# A nanobody against the GTP-binding protein EngB

The target was the probable GTP-binding protein EngB from Synergistaceae. The site lay mostly on two helices, with adjoining loops, and mixed aromatic and aliphatic side chains with charged ones.

Target sequence: MLWRAQLIACAYRYDQVPPHHLPEVVMVGRSNVGKSSLINAMIGQRLAKVSKTPGKTRSVNFFEVQGDPPFVLVDLPGYGFAARSGGELELWRRLIERYFRSSRVSLVLQLVDFRHGFLKNDRQMEEYLAGLQIPVGVVFTKLDKVSGSRRKSALDAYVKEGFRCSIGPFLVSSETKEGLGDLKSGLSLWLKEGSVPREGL

Starting nanobody (VHH): QVQLQESGGGLVQAGGSLRLSCAASGILLGNSVVAWYRQTPGKQRERIAIIYLNGKIQYVDSVKGRFTISRDDAKNTMYLQMNSLIPEDTAVYYCNLKEYRPFDINKFWGRGTQVTVSS

Modelled complex:
Amino acid sequence: MLWRAQLIACAYRYDQVPPHHLPEVVMVGRSNVGKSSLINAMIGQRLAKVSKTPGKTRSVNFFEVQGDPPFVLVDLPGYGFAARSGGELELWRRLIERYFRSSRVSLVLQLVDFRHGFLKNDRQMEEYLAGLQIPVGVVFTKLDKVSGSRRKSALDAYVKEGFRCSIGPFLVSSETKEGLGDLKSGLSLWLKEGSVPREGL
Amino acid sequence: QVQLQESGGGLVQAGGSLRLSCAASGILLGNSVVAWYRQTPGKQRERIAIIYLNGKIQYVDSVKGRFTISRDDAKNTMYLQMNSLIPEDTAVYYCNLKEYRPFDINKFWGRGTQVTVSS
Repeated sequence: MLWRAQLIACAYRYDQVPPHHLPEVVMVGRSNVGKSSLINAMIGQRLAKVSKTPGKTRSVNFFEVQGDPPFVLVDLPGYGFAARSGGELELWRRLIERYFRSSRVSLVLQLVDFRHGFLKNDRQMEEYLAGLQIPVGVVFTKLDKVSGSRRKSALDAYVKEGFRCSIGPFLVSSETKEGLGDLKSGLSLWLKEGSVPREGL
Repeated sequence: QVQLQESGGGLVQAGGSLRLSCAASGILLGNSVVAWYRQTPGKQRERIAIIYLNGKIQYVDSVKGRFTISRDDAKNTMYLQMNSLIPEDTAVYYCNLKEYRPFDINKFWGRGTQVTVSS
């Protein structure tokens, strides 16, 4: 399943968020979780910039994806705050608040580094999304950094701790492409069926 | 400084009604998840009604159809309308606010108001 995409907007403020008619799938995660690398691997293109500096991405990037069905993939700035000034953090918060309260979001993909599981910032984002009642798919990234013999026990431990998850979890590696097929298929199914309100299924 | 003040509790006959209010200061309800909890002696505090940030409302089964949570953002006040009260509804009722900002979720409790339903 090959997806092609176009960058259609970069927004630094909510009034720069583009209008469109497609469902939105939003990616969130700690800085350096591999979000941009995963985007590029999913679309087979190098449209999303990869940065090694935490907190460096400052815009919300909108990719129109020719999936089945078509959708907009929204790349939010990562939530690692060590490199952000207090003013930059507050601007980030205002943008994220306005965006998530806008009712545009069909699904959030919360990216979590498989090596570590849910860290404090991941749990804070999880609680925030629960307060909004936004559906979440959990994506464990960097699967290639965990030996095959340890993957099941790591996943079992994370499941036992619990997390909010409407689809998935998905285990992926942008490096090896492992798990991308399942992630793409899960998204396609959600986008075909998930526009129905959860209470009205 | 955030303060929550419940009012409207008291003694009521079974089958009667009460309306609880929770006035907030130092926090805007529009940025908050609002909820009512109750606690009977010897039991854990139970969430009975909630309004999420997207406006979705949920109730526990024991109060569904009898209780209504609402809020008035202009008055910065939330409410719990309690109808068809039964003795099992006797408890201390607490309002709860969670200010939901990304990576800054703050939780606040009222002091509680006693509701007593006599048979």

Nothing was assayed, so every structure and every effect on binding here is a computed prediction. Residues are numbered sequentially along each chain, without an antibody scheme. Each mutant was made from and compared with the best design so far, the incumbent.

## The CDR3 tip and CDR1

For the F103Y mutant, binding was predicted to be much worse. In CDR3, F103 had nestled among the target's Y79, F81, W92, N121, Q124 and M125. The mutant could not be placed reliably, but tyrosine adds only a hydroxyl, which suggests that this pocket had little room or tolerance for one.

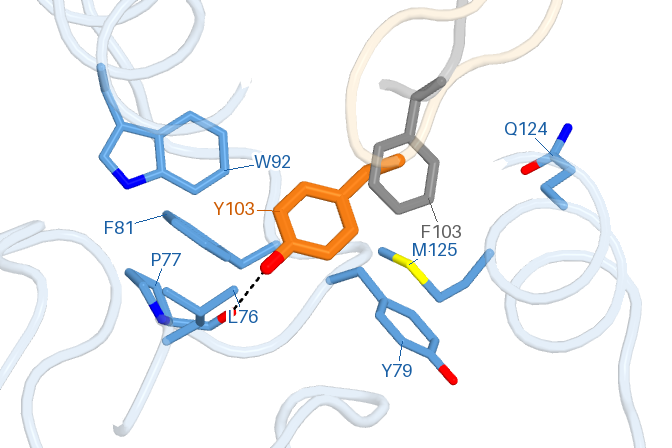
F103Y, with the old side chain in gray, the new one in orange and target residues, including Y79, F81, W92 and M125, in blue. Here and below, any dashes link polar atoms that lie close in one sampled model; some don't hold up in repeat predictions, and the text doesn't count them.

What V33H did was reduce predicted binding. V33, in CDR1, had rested against the target's G131. No dependable structure emerged for the mutant; a larger, polar ring may have fitted poorly so near the target's backbone.

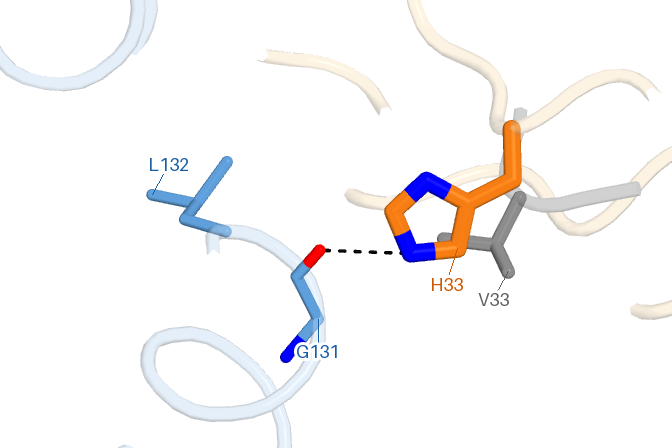
V33H beside target residues G131 and L132.

With D104R, the binder's modelled hold loosened sharply. D104, in CDR3, had only grazed the target's R93, and the arginine's position was uncertain. Charge repulsion is plausible, though so slight a contact hardly explains so large a loss.

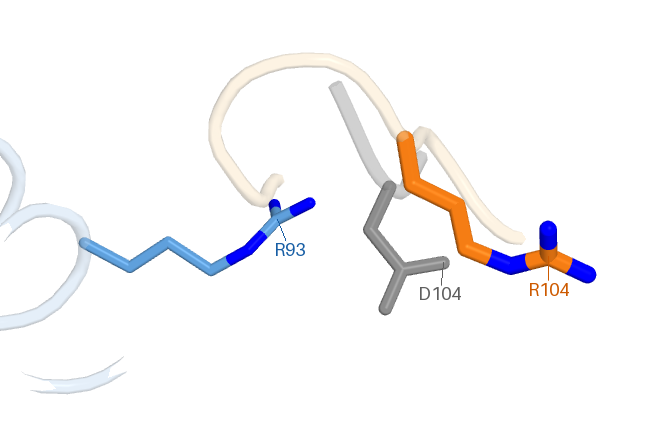
D104R with the target's R93.

The F103H mutant was predicted to bind far more weakly. Histidine kept a ring at the CDR3 tip, but the model found no convincing arrangement for it. A smaller, more polar ring probably made a poor partner for the target's Y79, W92 and M125.

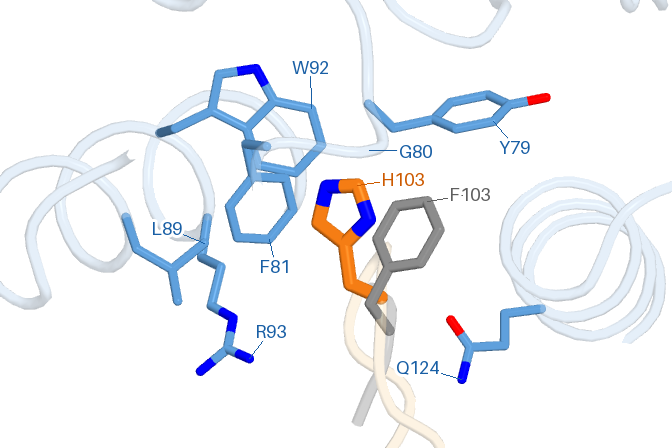
F103H among target residues including Y79, F81, W92 and Q124.

F103Q cut predicted binding heavily. A flexible amide replaced the ring that had filled the pocket, and the resulting geometry was unresolved. All three replacements added polarity, which pointed to a need for a nonpolar side chain here.

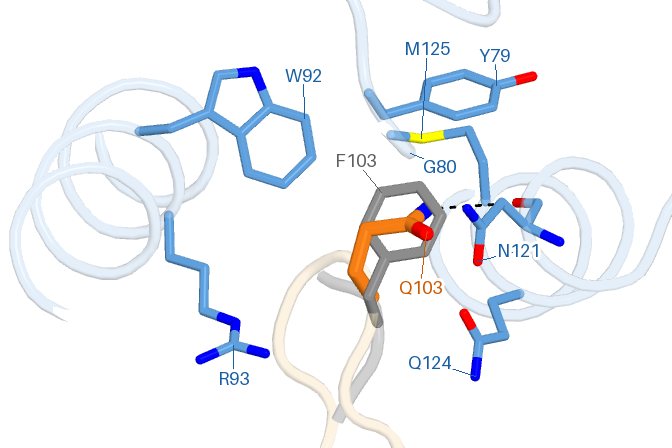
F103Q with the target's Y79, W92, N121, Q124 and M125.

## CDR2 and neighboring CDR1

With N54W, the computed hold became much looser. N54, in CDR2, had hydrogen-bonded to the backbone of the target's L132. Tryptophan had no trustworthy placement, and presumably sacrificed that bond while adding awkward bulk.

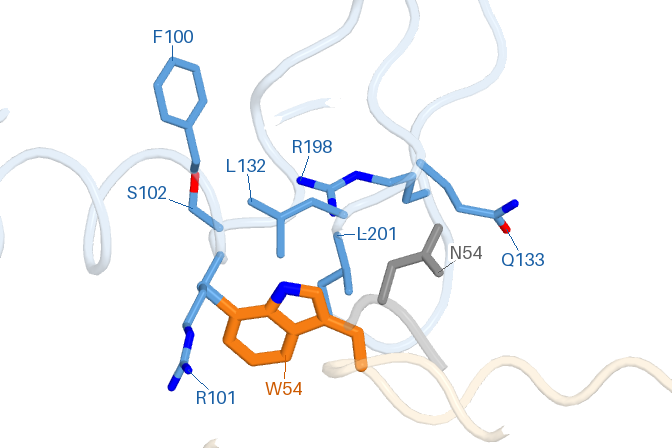
N54W near target residues including R101, L132 and Q133.

For the G30V mutant, predicted binding was about the same. G30, in CDR1, had just brushed the target's R101, and valine made no lasting contact. The position appeared peripheral, and the swap was not kept.

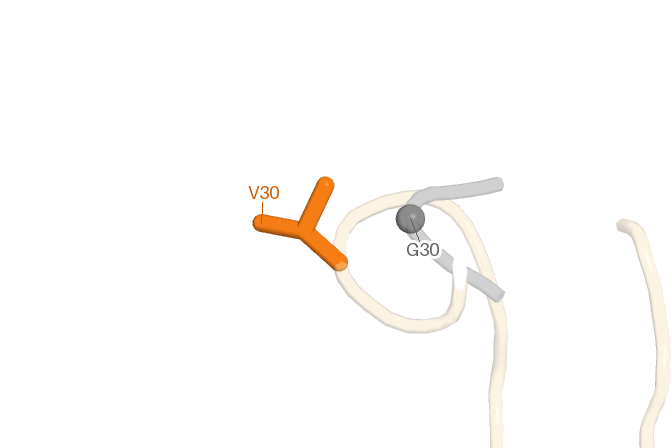
G30V, with no target residue near enough to draw.

What L53P did was weaken modelled binding. L53, in CDR2, had lain against the target's G131 and L132 and formed a backbone-to-backbone hydrogen bond with G131. The mutant's contacts were uncertain, but proline lacks an amide hydrogen and restricts the backbone, either of which could have disturbed that pairing.

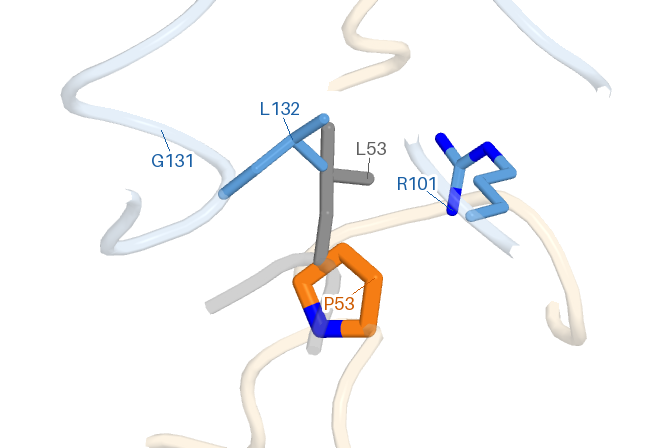
L53P with the target's R101, G131 and L132.

## CDR3 against the helices

With R101V, the predicted grip slackened greatly. The binder's R101 had formed salt bridges with the target's E90 and E97, while lying against the like-charged R93. Valine could not be positioned with confidence, and losing the attraction to the glutamates was probably part of the cost.

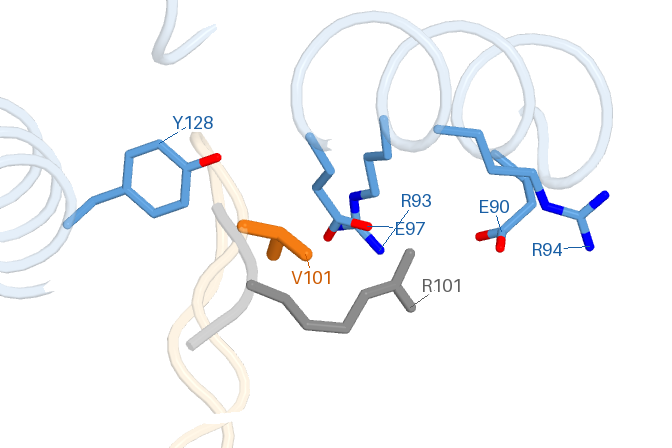
Binder swap R101V with target residues including E90, R93 and E97.

The P102L mutant was predicted to bind better. Proline had touched the target's W92, R93, I96, E97 and Y128, with a hydrogen bond from its backbone to R93. Leucine kept that bond and the packing, except against R93, while reaching the target's M125 and adding a backbone hydrogen bond to E97. Longer nonpolar reach and a freed backbone amide may both have helped. This mutant became the incumbent.

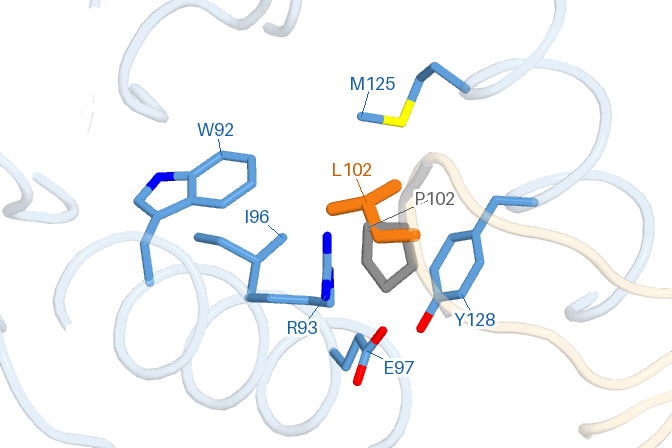
P102L among the target's W92, R93, I96, E97, M125 and Y128.

L102Q lowered predicted binding severely. Leucine's seat among the target's W92, I96, M125 and Y128 gave way to an ill-defined arrangement. Glutamine also has a backbone amide to offer, so the side chain's nonpolar character seemed to matter most. L102 stayed.

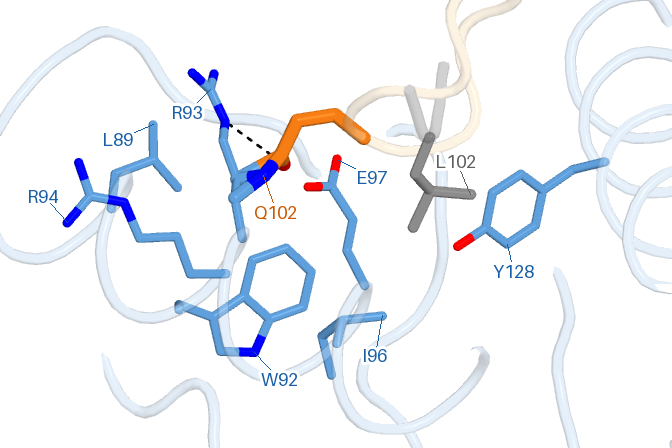
L102Q with target residues including W92, I96, E97 and Y128.

## The far end of CDR2

With Q58K, the modelled hold was essentially unchanged. Q58 had no persistent partner, and lysine only skimmed G200 near the target's C-terminus, apparently too lightly to matter. The swap was not carried forward.

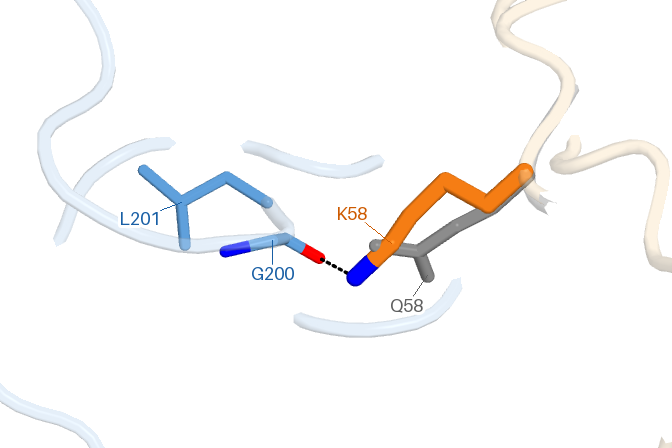
Q58K near the target's G200 and L201.

## CDR3 beside the target's Y128

For the Y100H mutant, predicted binding improved. Y100 had leaned on the target's E127, Y128 and G131 and hydrogen-bonded to the E127 backbone. Histidine stayed against Y128 and G131 and bonded to the Y128 backbone instead. Elsewhere, the binder's L53 stopped packing against the target's G131, and the binder's R101 lost its salt bridge to E97. These contacts do not readily explain the gain. H100 joined L102 in the incumbent.

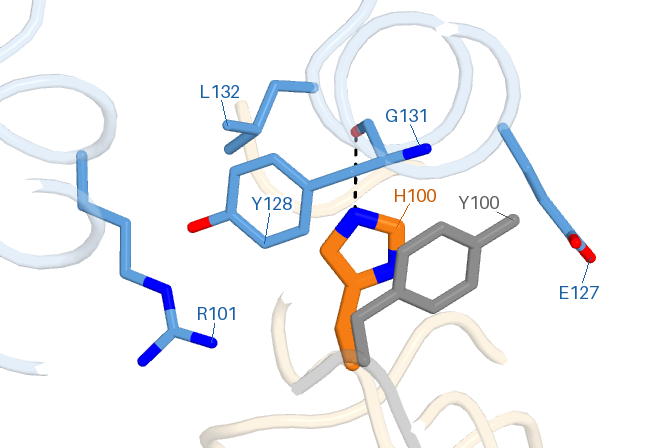
Y100H with target residues including E127, Y128 and G131.

What H100M did was boost computed binding further. Methionine retained only the packing against the target's Y128, while the backbone of the binder's F103 gained a hydrogen bond to the target's Q124. Neither a ring nor a hydrogen bond seemed necessary at position 100, and a flexible side chain may have let CDR3 settle better. The incumbent now carried M100 and L102.

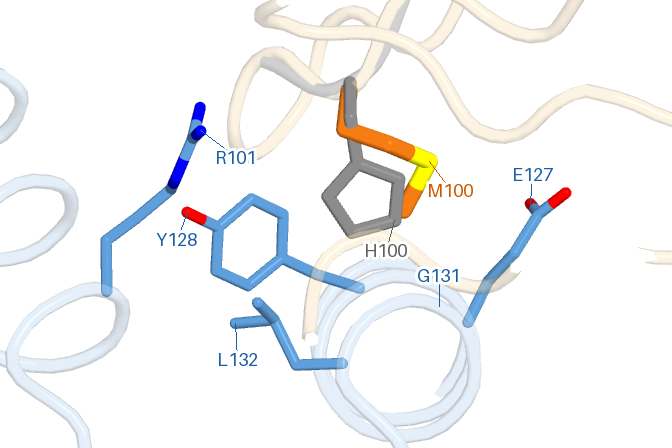
H100M with the target's E127, Y128, G131 and L132.

## The flanks of the site, in CDR2 and CDR3

With Y52H, the predicted hold loosened. Y52, in CDR2, had covered the target's G131 and Q133, whereas histidine reached only Q133. The smaller ring apparently could not span this stretch.

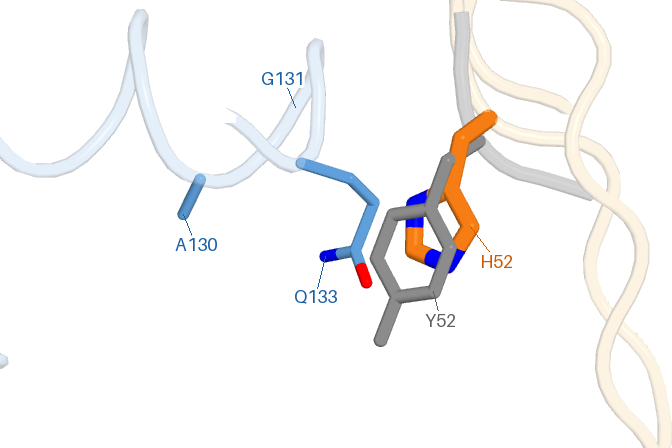
Y52H beside the target's A130, G131 and Q133.

The I105D mutant was predicted to bind much worse. I105, in CDR3, had packed against the target's E127 and Y128; aspartate gave this up and put a negative charge beside E127. The binder's F103 also lost its backbone bond to the target's Q124. The binder's K98 gained contact with E127 and its R101 regained the bridge to E97, but repulsion and lost packing probably outweighed both.

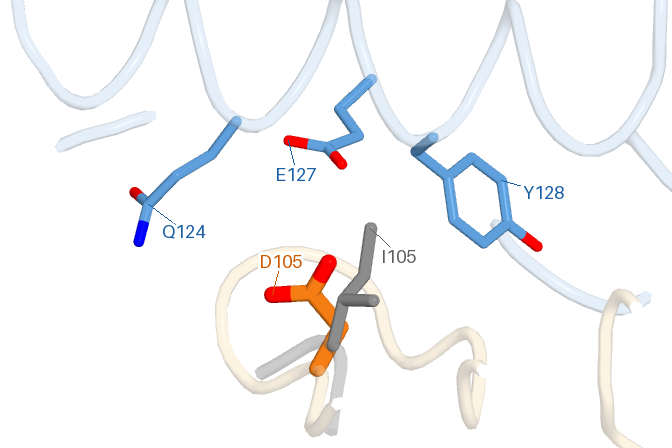
I105D with the target's Q124, E127 and Y128.

R101G reduced modelled binding. The binder lost its salt bridge to the target's E90, and glycine made only glancing contact with E97 and Y128. The binder's F103 also shifted onto the target's R93 and away from Y79, N121 and Q124. Arginine may therefore have helped seat the loop as well as supplying charge.

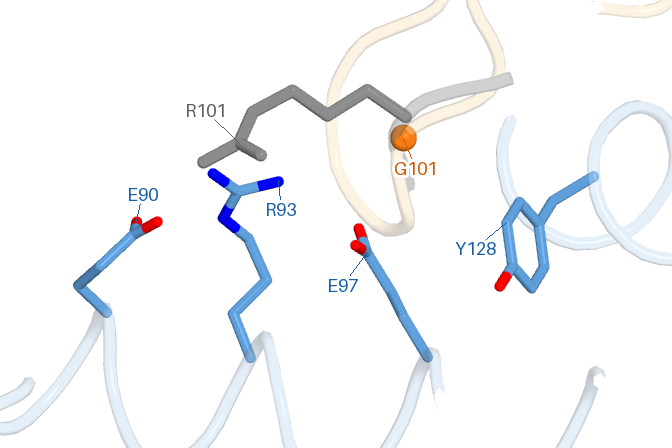
Binder swap R101G with the target's E90, R93, E97 and Y128.

With Y52E, the computed hold weakened drastically. Glutamate scarcely met the target's G131 and Q133, where tyrosine had lain. The binder's V33 lost its packing on G131, and its L53 and N54 lost their hydrogen bonds to the target's backbone, although its R101 again bridged to E97. Together with the milder histidine result, this suggested that a large ring at position 52 supported the surrounding contacts.

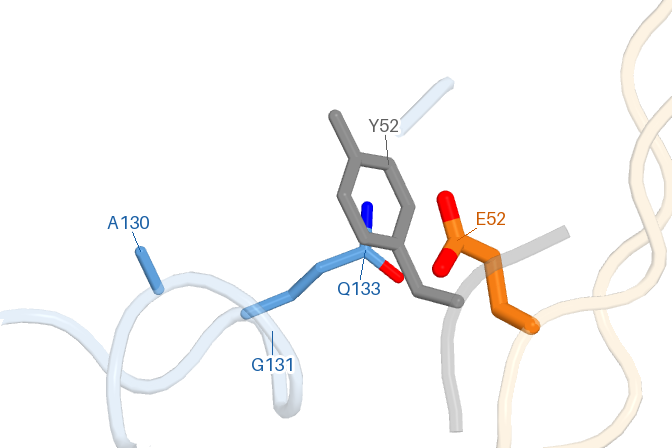
Y52E beside target residues A130, G131 and Q133.

## The whole interface

The best design was Y100M + P102L. It was predicted to bind far better than the starting nanobody, and its interface was modelled with confidence.

Final sequence: QVQLQESGGGLVQAGGSLRLSCAASGILLGNSVVAWYRQTPGKQRERIAIIYLNGKIQYVDSVKGRFTISRDDAKNTMYLQMNSLIPEDTAVYYCNLKEMRLFDINKFWGRGTQVTVSS

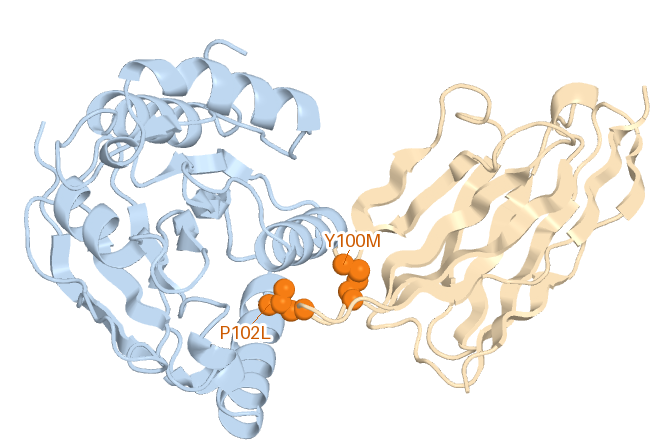
The final complex, with the target in pale blue, the binder in pale orange and the side chains changed by Y100M + P102L as orange spheres.

The predictions favored a nonpolar CDR3 core: leucine at 102 against the target's W92, I96, M125 and Y128, phenylalanine at 103 in the pocket by Y79 and W92, and isoleucine at 105 over E127 and Y128. At binder position 100 they preferred methionine to histidine, and histidine to tyrosine. Positive charges bordered this core, with the binder's R101 paired to the target's E90, and its K98 and K107, neither of them varied, paired to E127.

Along the target's G131 to Q133, the predictions favored valine at binder position 33, a large aromatic ring at 52, a backbone free to hydrogen-bond at 53 and a compact hydrogen-bonding side chain at 54. Positions 30 and 58 were indifferent to the one swap tried at each. The changes to avoid, by these predictions, were added polarity at 102 or 103, acids at 52 or 105, arginine at 104, proline at 53, bulky rings at 33 or 54, and loss of the arginine at 101.